Student: The target is a MoaD/ThiS family protein from Methanohalophilus: MAAKKVRLFANVREKAGTSEIEVNGDTVSEILDEIIAKYPNLEELIFEDGKKLRGYINILINGENIQHIEGTDSTITEKDEVAIFPPVSGG

The starting nanobody, numbered sequentially along its chain, is: QWQLVESGGGLVQAGGSLRLSCTASGFLSDKVVYGWYRQTAGNEREWVAFIDDDSDTLYADSVKGRFTISRDNAKNTVYLQMNSLKPEDTAVYYCAASDLEYETGSWGQGTPVTVSS

The two are predicted to dock like this:
């Protein structure tokens, strides 16, 4: 069983109460499910109604946004660095 | 209403360094996060670096170990120290900020950086 480390920033960190968590899963979809199971407060930051990812939440694998990989189907190994942080945009 | 103004761009030889600055003006809370982005002609803006309100940082893989983001909260300023520059770092660099308390955000106008070989 290989836990994945996920770094949390800003309001995501504050809602979770920690800046780093360990979860199981082999895809972004699977680790997000585990994150919400452990930290239900994060659901409204990460998902819209119906388990749709908010378009502005940033989820990175090794510094690459999952939108440029395979979205929530992107695979994650125990060596990968995963980060979740809020939008940084001027609109 | 607040604005971001970048400075520090220019022409530099490969292997050189530049420091970009971006200052926010206007009324901001203490819950501001910043990012740097870059854009080449014909392409979408590419994220480069992020710093949160606790000064925790994150970098795109292409710049790790060469670029450092930092902030000076007393001056409402974010910096990007760019070392070991390569021609592929040539782009217009934009700073961005979000005030998470007031739920507002802004982009700078951009500062061009050219790295010659």
């Amino acid at each position: 069983m290989a836990a994945k480390k996920v770094r949390l920033f800003a309001n995501v960190r504050e809602k979770a109460g920690t800046s780093e968590i360990e979860v199981n899963g082999d895809t972004v979809s699977e680790i997000l499910d585990e994150i919400i199971a452990k930290y239900p407060n994060l659901e409204e930051l990460i998902f819209e109604d119906g388990k749709k990812l908010r378009g502005y939440i940033n989820i990175l694998i090794n510094g690459e946004n999952i939108q440029h990989i395979e979205g929530t189907d992107s695979t994650i190994t125990e060596k990968d660095e995963v980060a979740i942080f809020p939008p940084v945009s001027g609109g | 209403q607040w604005q971001l103004v970048e400075s520090g761009g220019g022409l530099v030889q490969a292997g050189g360094s530049l420091r970009l600055s971006c200052t926010a003006s206007g009324f901001l809370s203490d819950k501001v996060v910043y990012g740097w982005y870059r854009q080449t002609a014909g392409n979408e803006r590419e994220w480069v670096a992020f710093i949160d309100d606790d000064s925790d940082t994150l970098y795109a893989d292409s710049v790790k170990g060469r670029f450092t983001i930092s902030r000076d909260n007393a001056k409402n300023t974010v910096y990007l120290q760019m070392n070991s520059l390569k021609p592929e770092d040539t782009a217009v660099y934009y700073c961005a900020a979000s005030d998470l308390e007031y739920e507002t955000g802004s982009w700078g106008q951009g500062t061009p950086v050219t790295v010659s070989s």

All structures and effects here are predicted by a model, with no experimental testing.

What does G to S at position 105 do? This CDR3 glycine only grazes target S89 and G90.

Tutor: It is predicted to be neutral, so the starting design remains our reference. Serine packs against target S89, but binder S98 loses its hydrogen bond to that residue's backbone, perhaps cancelling any benefit.

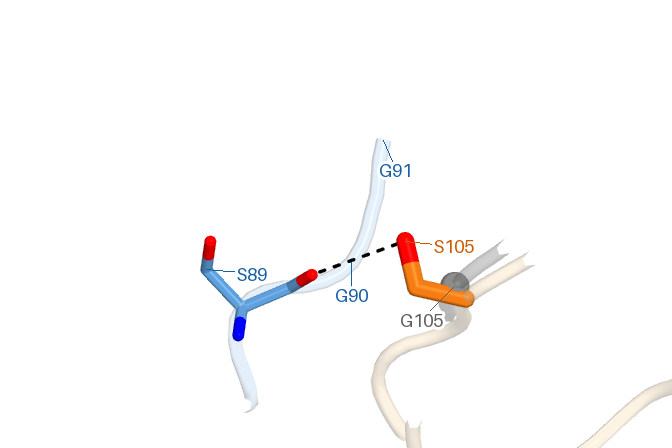
G to S at position 105 near target S89, G90 and G91, with the old side chain gray, the new orange and target residues blue. Only one of the repeated predictions is pictured each time, with dashes for its possible hydrogen bonds; the discussion ignores those that don't recur across predictions.

Student: And L to V at position 58, in CDR2? The leucine rests on target F9, A83 and F85.

Tutor: That is a predicted gain, and this mutant becomes the reference. Valine keeps all three contacts, though binder L100 loses its packing on target P86. A compact side chain may suit these hydrophobic strand residues, but the contacts don't establish why.

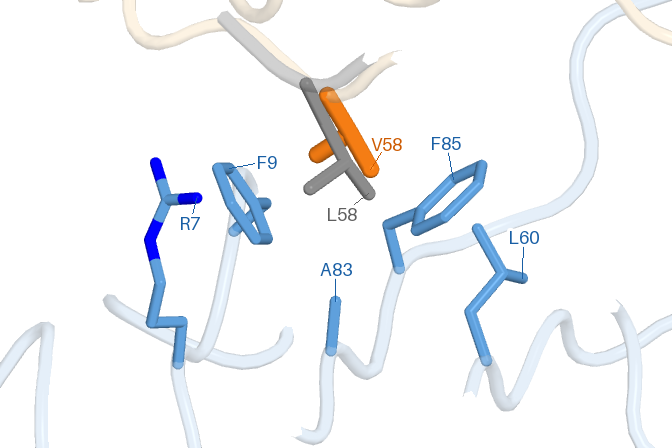
L to V at position 58, with target F9, A83 and F85.

Student: Suppose we combine F to V at position 50, D to Y at 54, Y to Q at 59 and G to L at 105. Binder F50 covers target F9, F85 and V88, and D54 forms a salt bridge with target R13. The other two make only glancing contact.

Tutor: This mutant is far less likely to bind, by the model. V50 no longer reaches target F9, and binder positions 52, 53 and 54 all lose their salt bridges to R13. New contacts, including packing by Y54 and L105, apparently cannot compensate, though no single mutation can be blamed.

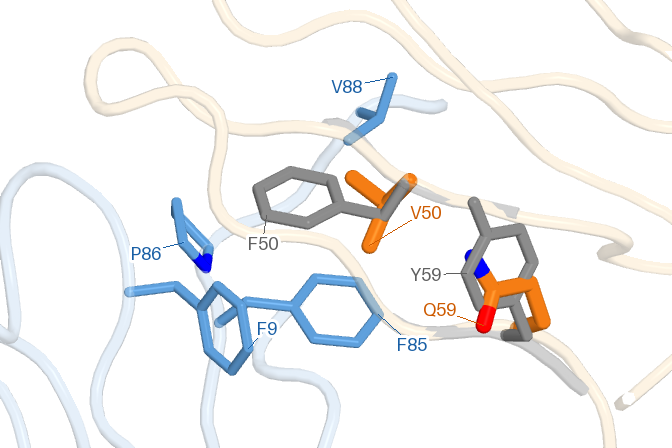
F to V at position 50 and Y to Q at 59, with target F9, F85 and V88.

Student: What about S to N at position 98, in CDR3? The serine hydrogen-bonds to the backbone of target S89.

Tutor: It is expected to help, and joins V58 in the reference. Asparagine bonds to the backbone of target P87 and packs on V88, which binder A96 gives up. Binder L100 also regains target P86. The longer amide may fit this loop better.

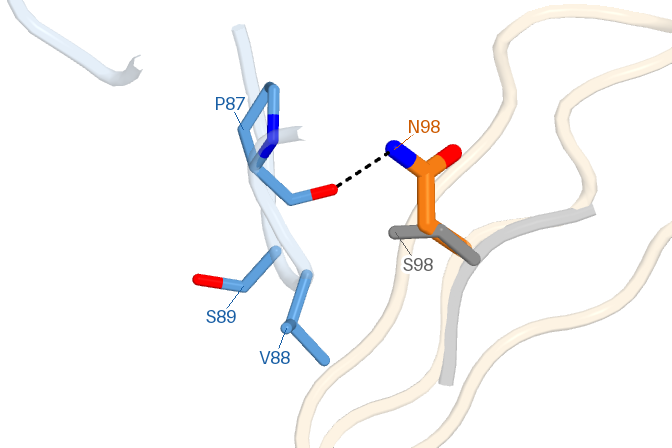
S to N at position 98, beside target P87, V88 and S89.

Student: Binder D54 lies against target R13 and pairs with its charge. How does D to E at position 54 fare?

Tutor: No real change is predicted, and the reference stays. Glutamate keeps both interactions, so the site seems to tolerate a longer acid.

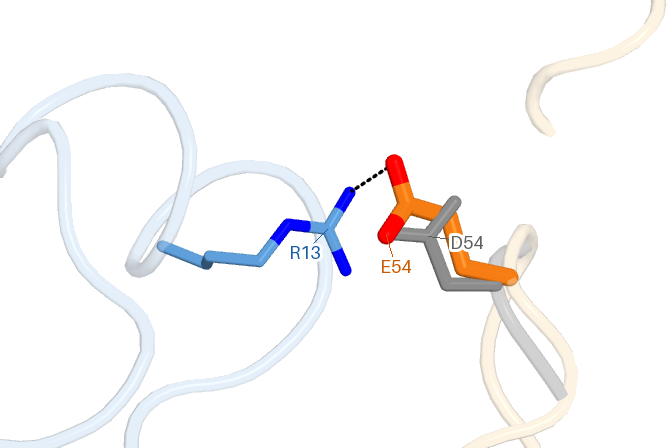
D to E at position 54, beside target R13.

Student: Next door, binder D53 bridges to target R13 but sits near the negative charge of target E14. What about D to T at position 53?

Tutor: The mutation is predicted to be deleterious. Threonine offers R13 only a hydrogen bond, and binder D54 stops packing there. The salt bridge probably matters more than relief from the repulsion.

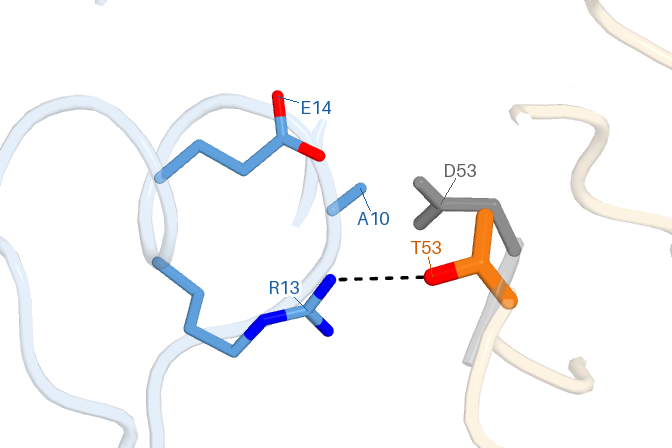
D to T at position 53, with target A10, R13 and E14.

Student: Consider V to I at position 33, D to E at 54, V to I at 58 and N to Y at 98. Binder V33, in CDR1, brushes target A10, P87 and V88, while the others contact the target's R13, hydrophobic strands and P87–V88 loop, respectively.

Tutor: Together they give a predicted loss. I33 packs on target V88, E54 keeps its bridge, and I58 trades target A83 for L60. Y98 lies against the loop without bonding to target P87, which may contribute, though the effects aren't separated.

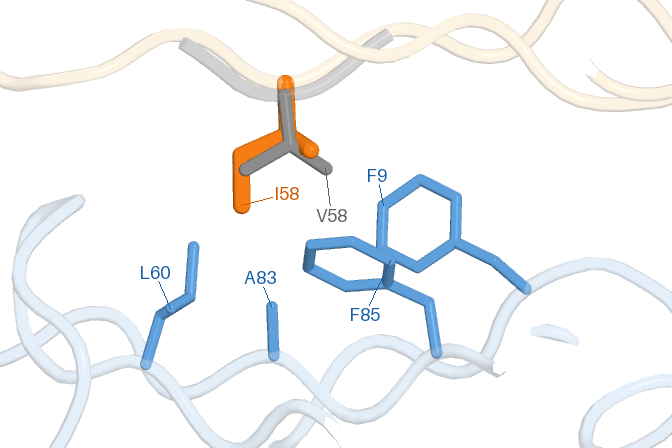
V to I at position 58, with target F9, L60, A83 and F85.

Student: And T to S at position 57, where the binder's backbone hydrogen-bonds to target R7?

Tutor: The prediction is neutral, so the reference keeps threonine. Binder V58 slips off target A83, but the bond to R7 survives, presumably because it doesn't need the side chain.

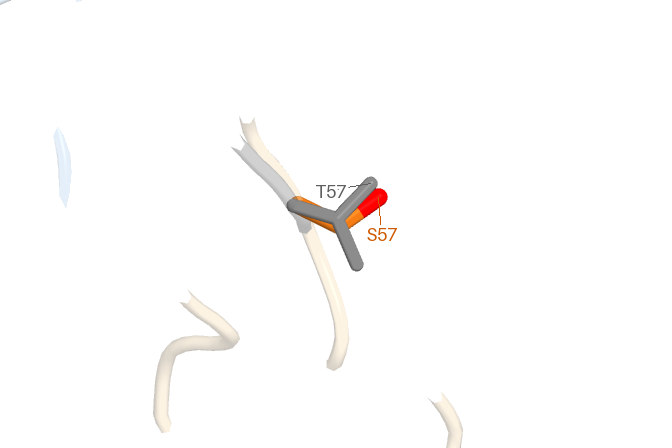
T to S at position 57, with no target residue near enough to draw.

Student: In CDR3, L100 leans on target P86. What happens with L to N at position 100?

Tutor: This mutant is expected to be a weaker binder. Asparagine only skims target A10, N11 and P86, and binder N98 loses its bond to target P87. Leucine's nonpolar bulk may steady CDR3 against the proline.

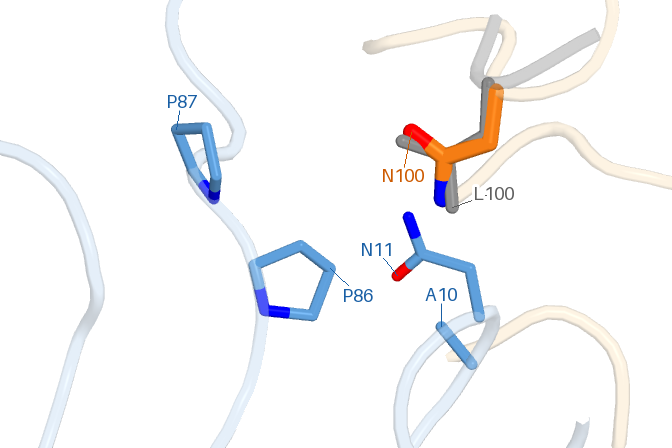
L to N at position 100, with target A10, N11, P86 and P87.

Student: What if K to Y at position 31 and Y to F at 34 accompany two reversions, V to L at 58 and N to S at 98? Binder K31 forms a salt bridge with target E14, Y34 grazes target V88, and V58 and N98 hold the strands and loop.

Tutor: The combination is expected to hurt. Y31 exchanges the bridge for packing and a hydrogen bond at target N11, and binder L100 leaves target P86. L58 and S98 make their starting contacts. Undoing two predicted gains plausibly contributes, so the cost of replacing K31 is unclear.

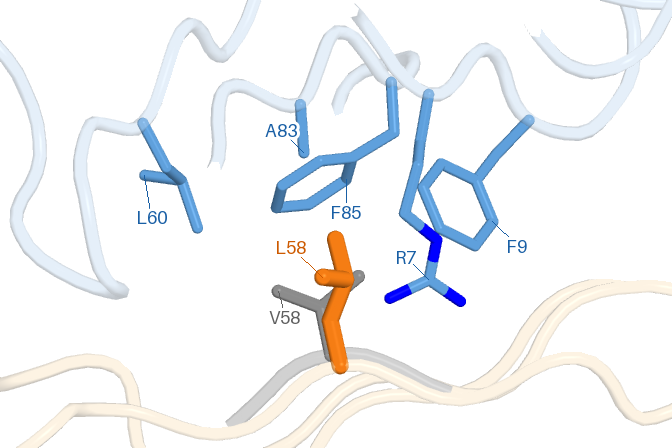
V to L at position 58, with target F9, A83 and F85.

Student: Take V to Y at position 33, F to K at 50, V to L at 58 and N to Y at 98. Binder F50 and V58 share target F9 and F85, while N98 and, faintly, V33 meet target P87 and V88.

Tutor: A large loss is predicted. The model cannot place this mutant reliably, so its contacts are unknown. Putting a charged lysine on a hydrophobic patch is a plausible cause, but it is one mutation among four.

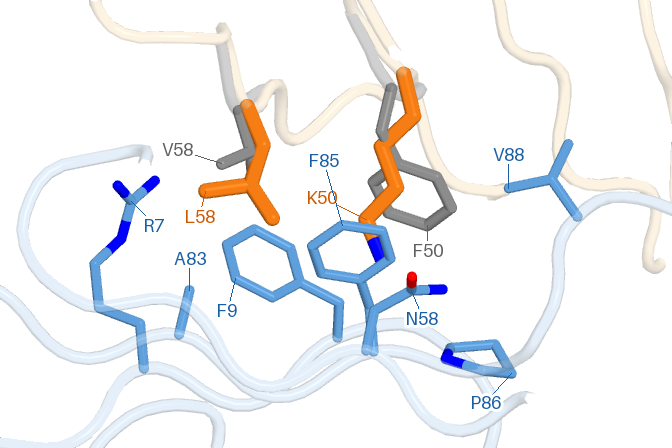
F to K at position 50 and V to L at 58, overlaid on the reference pose near target F9, F85 and V88.

Student: Back at the aspartate near target R13 and E14, what does D to K at position 53 do?

Tutor: By the model, it makes the design much less likely to bind. Lysine bridges to E14 in place of R13, while binder D52 and D54 lose packing on target F9 and R13, respectively. As with threonine, removing this acid seems to unsettle CDR2, and a positive charge near R13 may add to the cost.

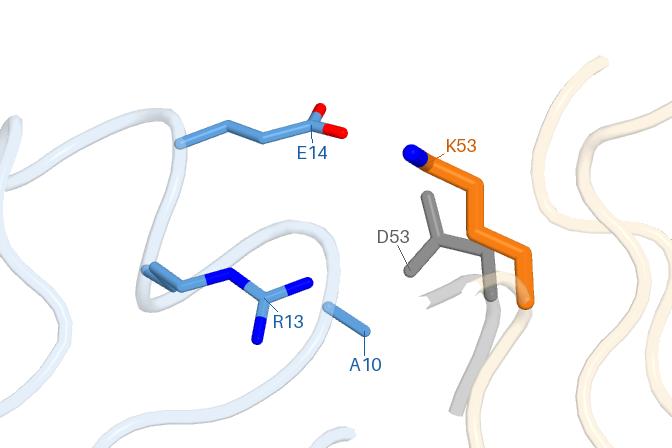
D to K at position 53, with target A10, R13 and E14.

Student: How about Y to F at position 34 alone? The tyrosine hardly reaches target V88.

Tutor: It is expected to neither help nor hurt, and isn't kept. The contact stays marginal, suggesting that the hydroxyl contributes little.

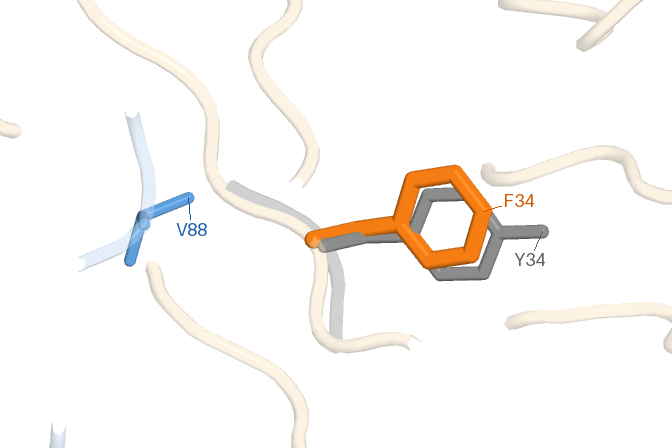
Y to F at position 34, near target V88.

Student: And G to H at position 105, where glycine now just brushes target G90?

Tutor: That is predicted to be neutral too, leaving the reference unchanged. Histidine packs on G90, but extra contact with the target's tail appears to be worth little.

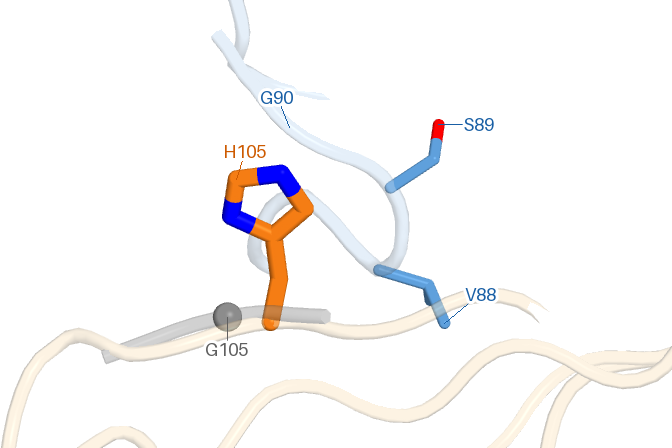
G to H at position 105, with target V88, S89 and G90.

Student: What if L to I at position 28 comes with D to E at 54, T to S at 57 and G to S at 105? Binder L28, in CDR1, has no steady partner, and the others meet target R13, R7 and, lightly, G90.

Tutor: This mutant is expected to be a stronger binder and becomes the reference. E54 and S57 preserve the old interactions, S105 skims the target's tail, and I28 still has no steady contact, so the contacts don't explain the gain. Three of these mutations look neutral singly, and I28 is never tried alone.

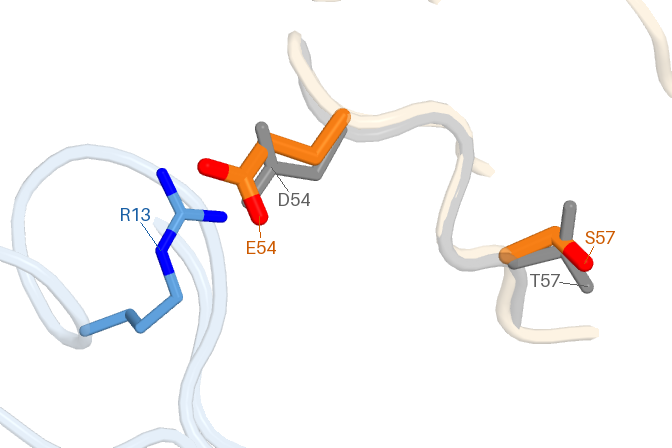
D to E at position 54 and T to S at 57, with target R13.

Student: What about Y to F at position 34, D to E at 53, E to M at 54 and V to M at 58? Binder Y34 grazes target V88, both acids bridge to target R13, and V58 covers target F9, A83 and F85.

Tutor: The set is predicted to be deleterious. F34 changes little, and E53 keeps its bridge while adding target A10. M54 touches R13 without pairing charges, and M58 loses target F85. Either loss could matter, even though binder D56 picks up a bridge to R13.

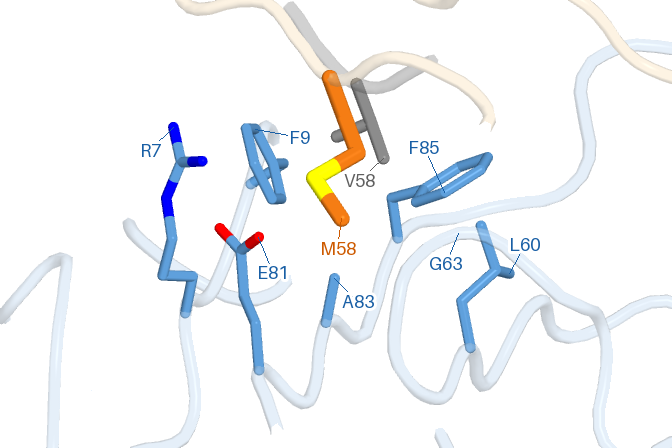
V to M at position 58, with target F9, A83 and F85.

Student: Which design comes out best overall?

Tutor: The one carrying I28, E54, S57, V58, N98 and S105. By the model, it is far more likely to bind than the start, and its interface is predicted with confidence: QWQLVESGGGLVQAGGSLRLSCTASGFISDKVVYGWYRQTAGNEREWVAFIDDESDSVYADSVKGRFTISRDNAKNTVYLQMNSLKPEDTAVYYCAANDLEYETSSWGQGTPVTVSS

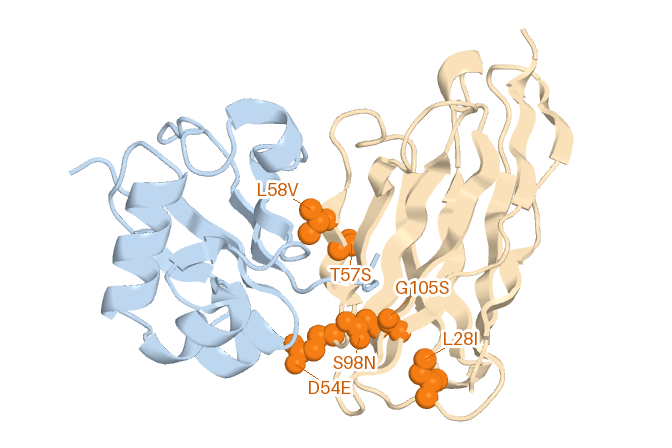
The final complex, with the target pale blue, the binder pale orange and side chains that differ from the start as orange spheres.

Student: So what does this target want from a binder?

Tutor: The predictions favor hydrophobic cover for target F9, L60, A83 and F85, supplied by the binder's aromatic W47 and F50 and compact V58. They favor acids at binder positions 52 to 54 around R13 on the target's helix, with either D or E at 54. Along the target's P86–V88 loop, they favor asparagine at binder position 98 to bond with the backbone, and leucine at 100 for nonpolar packing. Binder positions 34, 57 and 105 tolerate the single mutations tried.

The predictions argue against removing or reversing the charge at 53 and against making 100 polar. Less certainly, since the evidence comes from combined mutations, they also disfavor a small or charged residue at 50, an uncharged one at 54 and tyrosine at 98.